Recognition of a bacterial arsenate reductase by a helical minibinder

The surface that the binder covered on this bacterial arsenate reductase brought together a helix near the start of the chain and the helices and loops near its end. It offered aromatic rings, small side chains and exposed backbone, interspersed with charged groups. All structures and outcomes described here were computational predictions, and none was verified by experiment.

Target sequence: MASISTHKNMIKIYYSSESSIGKQTYGYVNASFKELLGIDVTKDKVTGTQWKDIAEHLDIPISGLIDKEHPLFTENYDKDANLDQDGWIKVLNNHPEVLNYPIVIMGNKYMQIRNPSDIAKHLDPNSQGIDEKKYI

Starting binder sequence: HMTELEKTIIRYRKLRAEREILHRQTKASKSEKEDQILFSQLLAVAMQIKALYERAEELEREENQ

Predicted starting complex, target first:
Amino acid sequence: MASISTHKNMIKIYYSSESSIGKQTYGYVNASFKELLGIDVTKDKVTGTQWKDIAEHLDIPISGLIDKEHPLFTENYDKDANLDQDGWIKVLNNHPEVLNYPIVIMGNKYMQIRNPSDIAKHLDPNSQGIDEKKYI
Amino acid sequence: HMTELEKTIIRYRKLRAEREILHRQTKASKSEKEDQILFSQLLAVAMQIKALYERAEELEREENQ
């Protein structure tokens, strides 16, 4: 997309509004930074190409994006299920709630946020935050 | 006698200072439990800062009408 910023402060986040860590990470980033593109995977369709791109940059298989303890997963699959790549993508597309962790993208850096505090350790809202200079 | 805008900006600045302290503590933290506590506080402060910033903008617009 021509409108995607090469700006260091541009943040893109894929998250599930059905998950506690997803809501917490999104809430922090949304409250703290002005250049955010938030993608709630339970409300917006994520393409198989996007899932492949995410997994590739994170250097994990698609199955590494899935919470295999989630009820919507365990109701339909064994915990040790062995699907091919397209099978795992179908799981995510049919039940996006099973996304295990939010994914934060800044430039070419992709991060799987396993602890919400990790986003605060890597991003400084005082230098990148929502209009921090206007009322100082 | 302070205006509502001035009071809002003062509180905004105080919370920004608190967020700075919490952010430094988060970077220095070595404990998962401490991380969770600090992040809960940091999230709450971040949301308050956003609300105060938006309130200050609203009050500023009211002064100009």

The 65-residue binder, which carried all the mutations, met this surface with two helices. Helix 1 ran from target Tyr135 past Pro125 to Lys121, and helix 2 returned from target Ser117 across Tyr28 to Lys134. Each mutant was compared with its parent, the best design up to that point.

1. Phe39Asp and Met47Gln, both in helix 2, made predicted affinity fall sharply. Phe39 had rested against target Gln24, Tyr28, Pro116 and Ser117, whereas Met47 only grazed target Ala31. The mutant could not be placed reliably on the target. Exchanging a packed aromatic ring for a carboxylate, which is costly to remove from water, was the likelier cause.

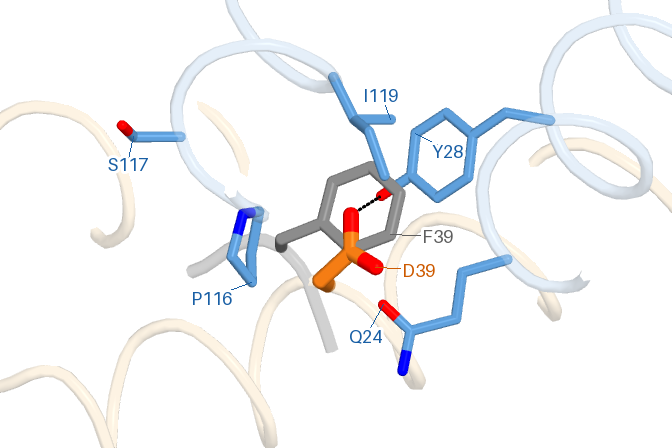
Binder Phe39Asp near target Gln24, Tyr28, Pro116 and Ser117, with the old side chain gray, the new one orange and the target residues blue. The close-ups each come from a single predicted structure, whose polar contacts are dashed; the description keeps to bonds found in a majority of the models.

2. The helix 1 mutant Arg16Met/Arg19Lys scored far below the parent. Both arginines had formed salt bridges with target Glu132, while Arg16 also lay against target Ile136 and Arg19 against target Pro125. No dependable complex emerged. Methionine removed a charge and lysine shortened the reach of another, but the cause of so large a loss remained uncertain.

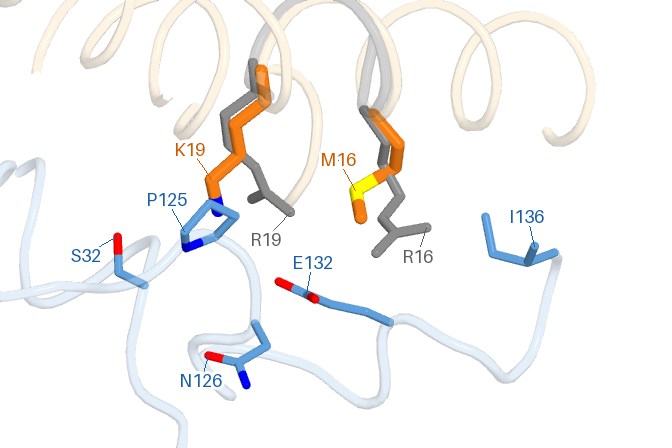
Binder Arg16Met and Arg19Lys beside target Pro125, Glu132 and Ile136.

3. With Lys27Val in helix 1 and Asp35Ala in helix 2, the binder outperformed its parent in silico. Lys27 had lain against target Lys121, a like charge; valine kept that contact and added target Ala120. Ala35 gave up a salt bridge to target Lys121 and most of the contact with Ser117. Elsewhere, binder Arg16 and Arg19 paired with target Asp131, and binder Glu20 reached target Asn126. Reduced repulsion and better nonpolar packing may have outweighed the lost bridge. Both mutations were carried forward.

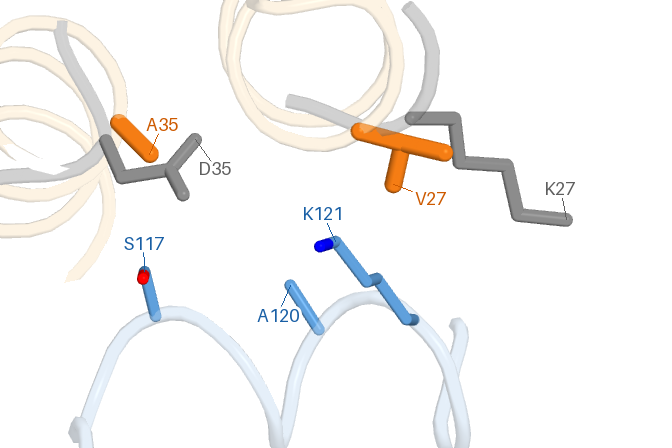
Binder Lys27Val and Asp35Ala with target Ser117, Ala120 and Lys121.

4. Glu32Val and Phe39Asp, in helix 2, were predicted to be strongly deleterious together. Glu32 had scarcely reached target Asn115, while the target pocket around binder Phe39 now included Ile119. As in mutant 1, no convincing binding mode was found, which pointed to the shared loss of the ring without isolating it.

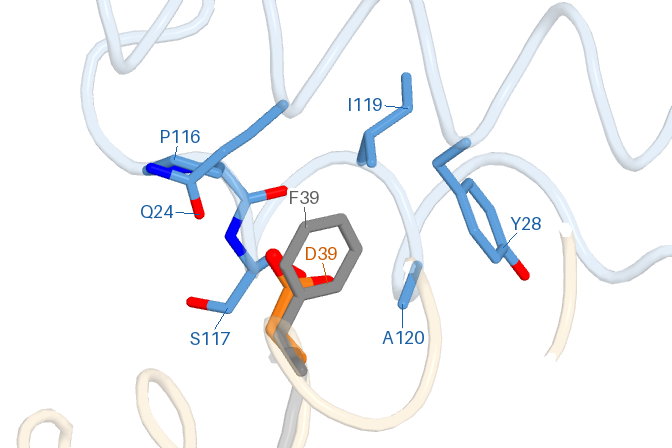
Binder Phe39Asp, overlaid on the parent's pose, among target Gln24, Tyr28, Pro116 and Ile119.

5. Arg16Asp in helix 1 and Gln36Gly in helix 2 gave weaker predicted binding. Asp16 lost the arginine's salt bridge to target Asp131 and only brushed Asn126 and Ile136, and the bridge from binder Arg19 also disappeared. Position 36 made marginal contact before and after. An acid near an acidic stretch of the target, or a helix loosened by glycine, could have accounted for the decline.

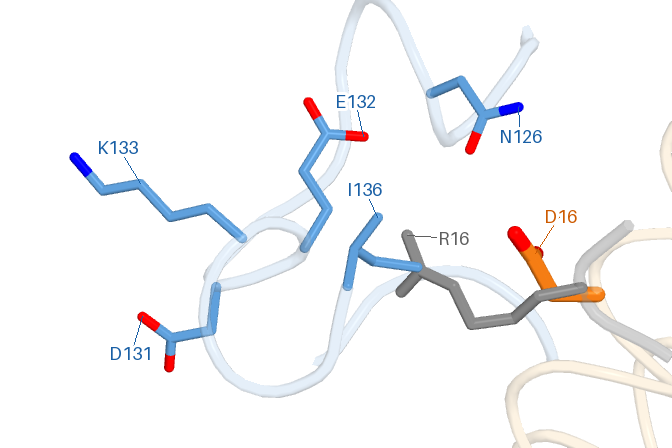
Binder Arg16Asp near target Asn126, Asp131, Glu132 and Ile136.

6. The mutant carrying Arg19Tyr in helix 1 and Glu60Trp in helix 2 underperformed in silico. Tyr19 traded the salt bridge with target Asp131 for a hydrogen bond to target Tyr28. Trp60 lay against target Lys134 and Tyr135 and bonded to the lysine's backbone, but could not pair with its charge. Binder Tyr12 and Arg13 lost their hold on target Tyr135. The new contacts apparently did not repay those surrendered.

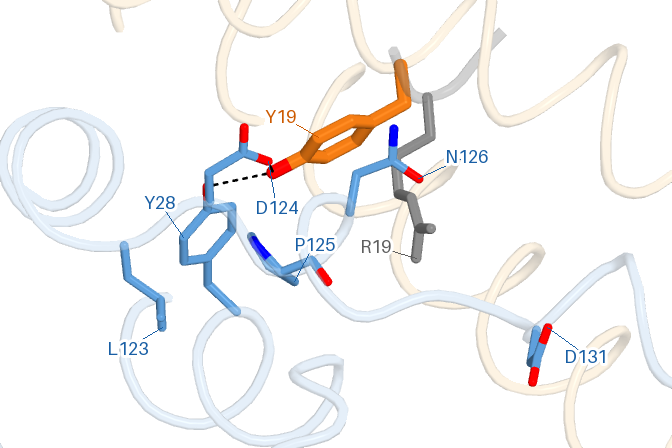
Binder Arg19Tyr with target Tyr28, Pro125 and Asp131.

7. Glu32Asp and Leu42Met, both in helix 2, lowered predicted affinity. Either acid at position 32 only skimmed target Asn115, and methionine met target Tyr28 as leucine had. Binder Arg19 lost its bridge to target Asp131, but the contacts at the mutated sites offered no explanation.

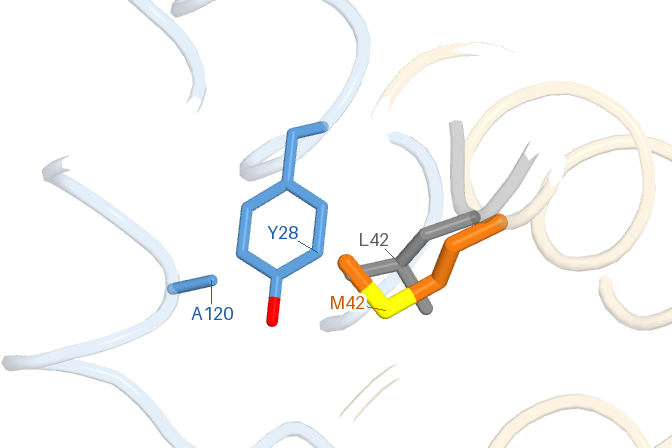
Binder Leu42Met beside target Tyr28 and Ala120.

8. When Arg19Ala and Glu20Asp were introduced into helix 1, predicted affinity rose. Alanine kept only a light touch on target Pro125 and Asn126, and the bridges from binder positions 19 and 16 to target Asp131 were lost. Asp20 left target Asn126 and sat near the like charge of target Asp124. Against these apparent costs, binder His23 and Leu42 both gained packing against target Pro125, so shorter side chains may have let that loop settle closer. This mutant became the parent.

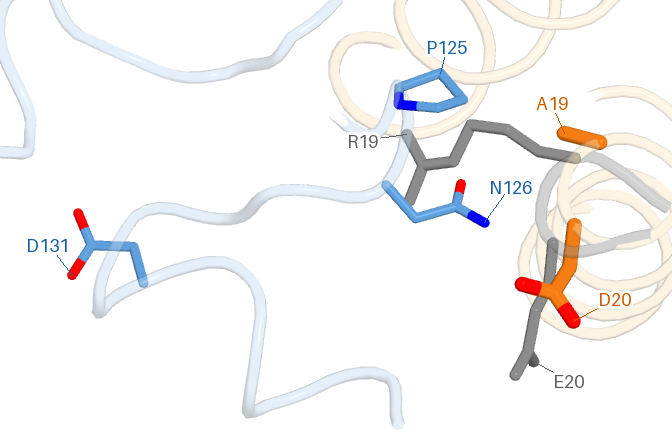
Binder Arg19Ala and Glu20Asp near target Pro125, Asn126 and Asp131.

9. The combination of His23Tyr in helix 1 and Tyr53His in helix 2 scored below the parent. Tyr23 reproduced the histidine's hydrogen bond to the backbone of target Ala120 and its packing against Ala120, Asp124 and Pro125. His53 stayed on target Phe33 but exchanged Tyr135 for Ile130. Binder Tyr12 also moved to target Ile130, and binder Arg13 lost its backbone bonds to target Tyr135 and Ile136, suggesting a poorer grip on the target's C-terminus.

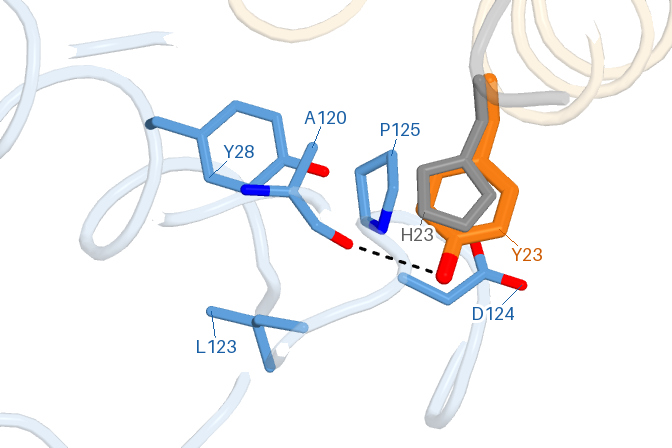
Binder His23Tyr with target Ala120, Asp124 and Pro125.

10. Arg16Ser with Asp20His, in helix 1, was predicted to be roughly neutral. Serine gave up a hydrogen bond and most of the packing at target Asn126. Histidine removed the like charge near target Asp124 and lightly touched Pro125, against which binder Ala19 now rested. Loss and gain may have cancelled, or both may have been small. The parent was retained.

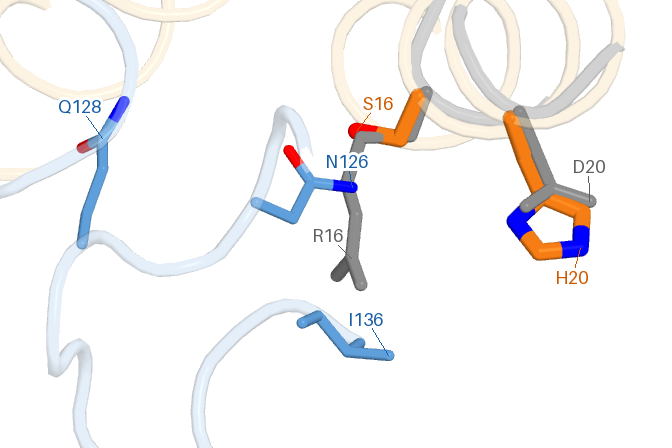
Binder Arg16Ser and Asp20His with target Asn126, Gln128 and Ile136.

11. Predicted binding with Thr26Leu in helix 1 and Ala56Ile in helix 2 was much weaker. Thr26 had just reached target Ser117 and Ala120, and Ala56 had sat against target Tyr135. Both mutations added bulk where there may have been little room, but the modelled complex was too uncertain to locate any crowding.

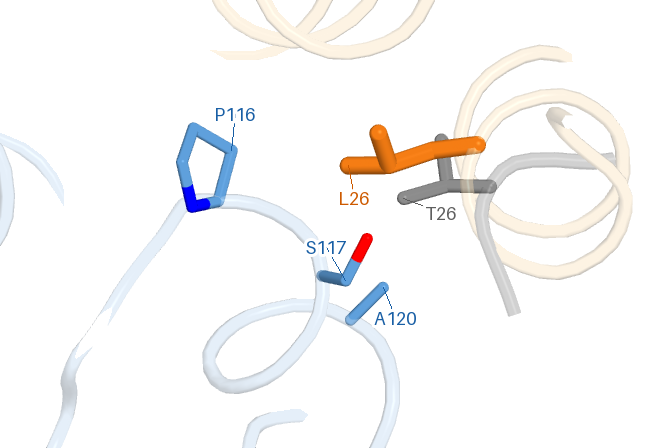
Binder Thr26Leu near target Pro116, Ser117 and Ala120.

12. The helix 2 mutant Phe39Ser/Met47Arg greatly underperformed in silico. Phe39 had nestled among target Tyr28, Pro116, Ser117, Ile119 and Ala120, while Met47 was still peripheral at target Ala31. Again no trustworthy complex was obtained. Since serine is uncharged, loss of the ring seemed a better common explanation for the Phe39 mutants than added charge alone.

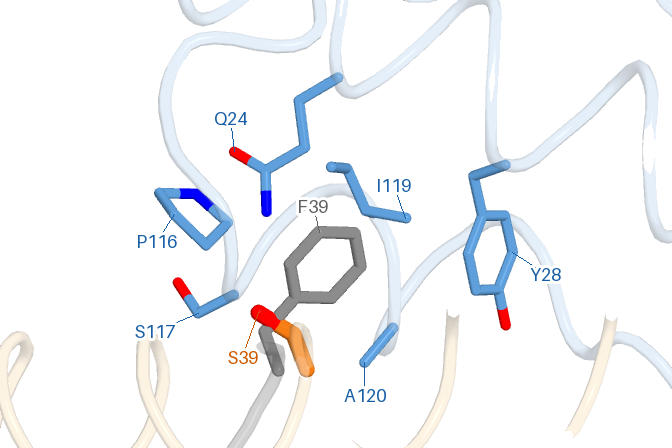
Binder Phe39Ser among target Tyr28, Pro116, Ser117, Ile119 and Ala120.

13. Val27His in helix 1, paired with Glu57Trp in helix 2, brought a steep fall in predicted affinity. His27 leaned on target Lys121 instead of Ala120, and Trp57 found no lasting contact to replace the salt bridge with target Lys134. Binder Ile9, Tyr12 and Arg13 all released target Tyr135, so the bridge may have helped to position that end of the target.

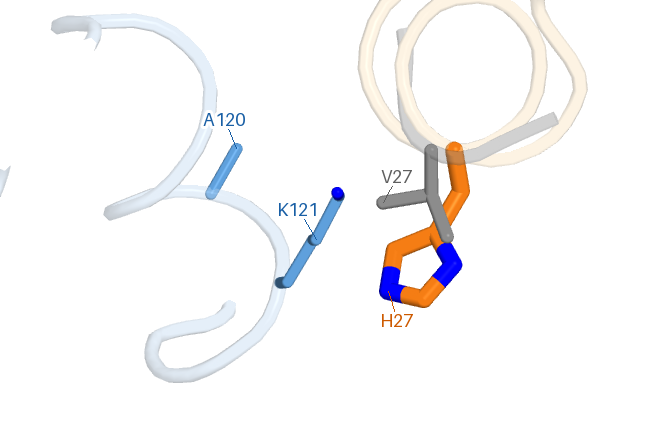
Binder Val27His beside target Ala120 and Lys121.

14. With Leu42Met and Glu57Arg in helix 2, the binder scored far below its parent. Met42 preserved the contacts with target Tyr28 and Pro125. Arg57 reversed the charge that had paired with target Lys134 and had no stable partner. Binder Tyr12 shifted from target Tyr135 to Ile130, and binder Arg13 and Glu32 lost hydrogen bonds to target Ile136 and Asn115, respectively. The broken salt bridge was a plausible cause, although methionine may have contributed.

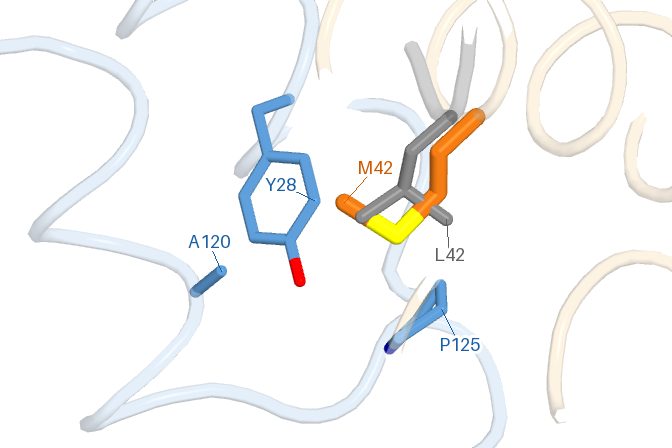
Binder Leu42Met with target Tyr28, Ala120 and Pro125.

15. Gln36Glu and Tyr53Lys, in helix 2, were together predicted to be deleterious. Gln36 had hydrogen-bonded to target Gln24 and rested on Pro116, whereas glutamate merely grazed target Asn115. Lys53 did not replace the ring's packing against target Phe33 and Tyr135. Binder Tyr12 and Ala56 also left target Tyr135, and the bridge from binder Glu57 broke, consistent with an aromatic ring supporting its neighbours.

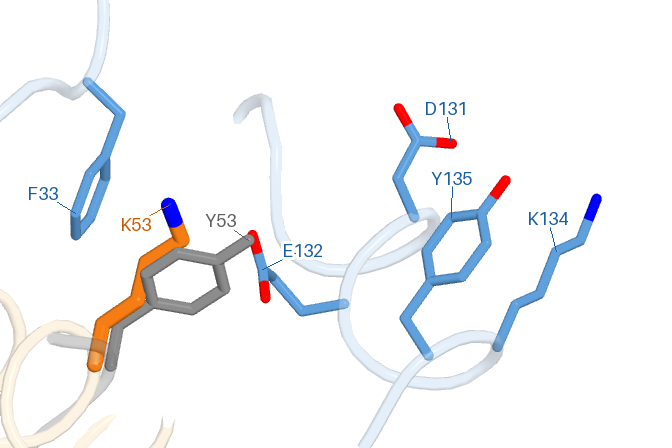
Binder Tyr53Lys near target Phe33, Lys134 and Tyr135.

16. Gln36Met and Leu42Met, in helix 2, made predicted binding far weaker. Met36 lay against target Pro116 and Ser117 but lacked the amide that had bonded to target Gln24. Met42 again kept leucine's partners. These modest changes did not readily explain the size of the effect, though the lost bond and the flexibility of methionine may both have counted.

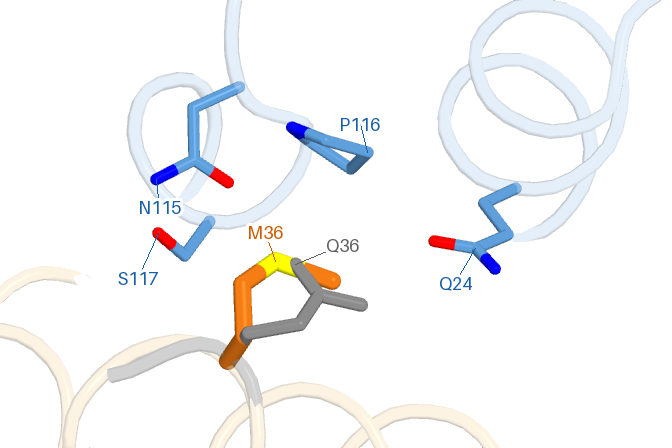
Binder Gln36Met with target Gln24, Pro116 and Ser117.

The best design overall was mutant 8, which carried Arg19Ala, Glu20Asp, Lys27Val and Asp35Ala. It scored far above the starting binder, and its interface was predicted with confidence.

Final binder sequence: HMTELEKTIIRYRKLRAEADILHRQTVASKSEKEAQILFSQLLAVAMQIKALYERAEELEREENQ

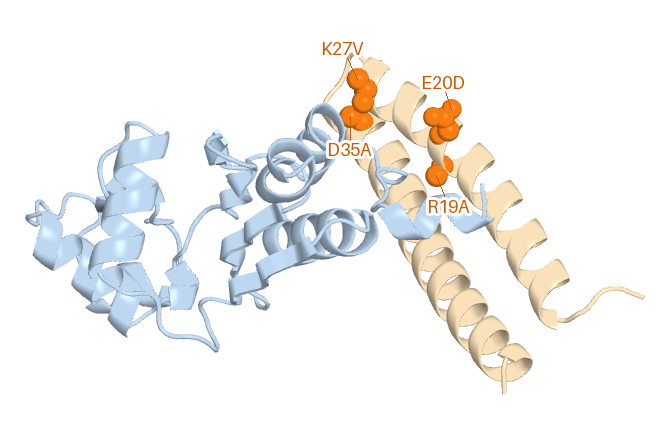
The whole final complex, with the target pale blue, the binder pale orange and the side chains that differ from the start as orange spheres.

Because the mutations came in pairs, the preferences of single positions remained inferences. At the centre, the predictions favored nonpolar packing around target Tyr28, supplied by binder Phe39, Leu42 and the unvaried Leu43, with the amide of binder Gln36 bonded to target Gln24. At the target's C-terminus, they favored enclosing Tyr135 with binder Ile9, Tyr12, Tyr53 and a small Ala56, while binder Arg13 held the backbone and the acids Glu57 and Glu60 paired with target Lys134. Along the stretch from target Ser117 to Asn126, they favored binder His23 accompanied by compact residues at positions 19, 20, 27 and 35, even at the expense of salt bridges.

The predictions disfavored mutants with a small polar residue at binder position 39, methionine at 42, histidine or lysine at 53, added bulk at 26 and 56 together, or loss of the acid at 57 or 60. Every mutant modelled with binder Tyr12 pulled away from target Tyr135 also scored below its parent.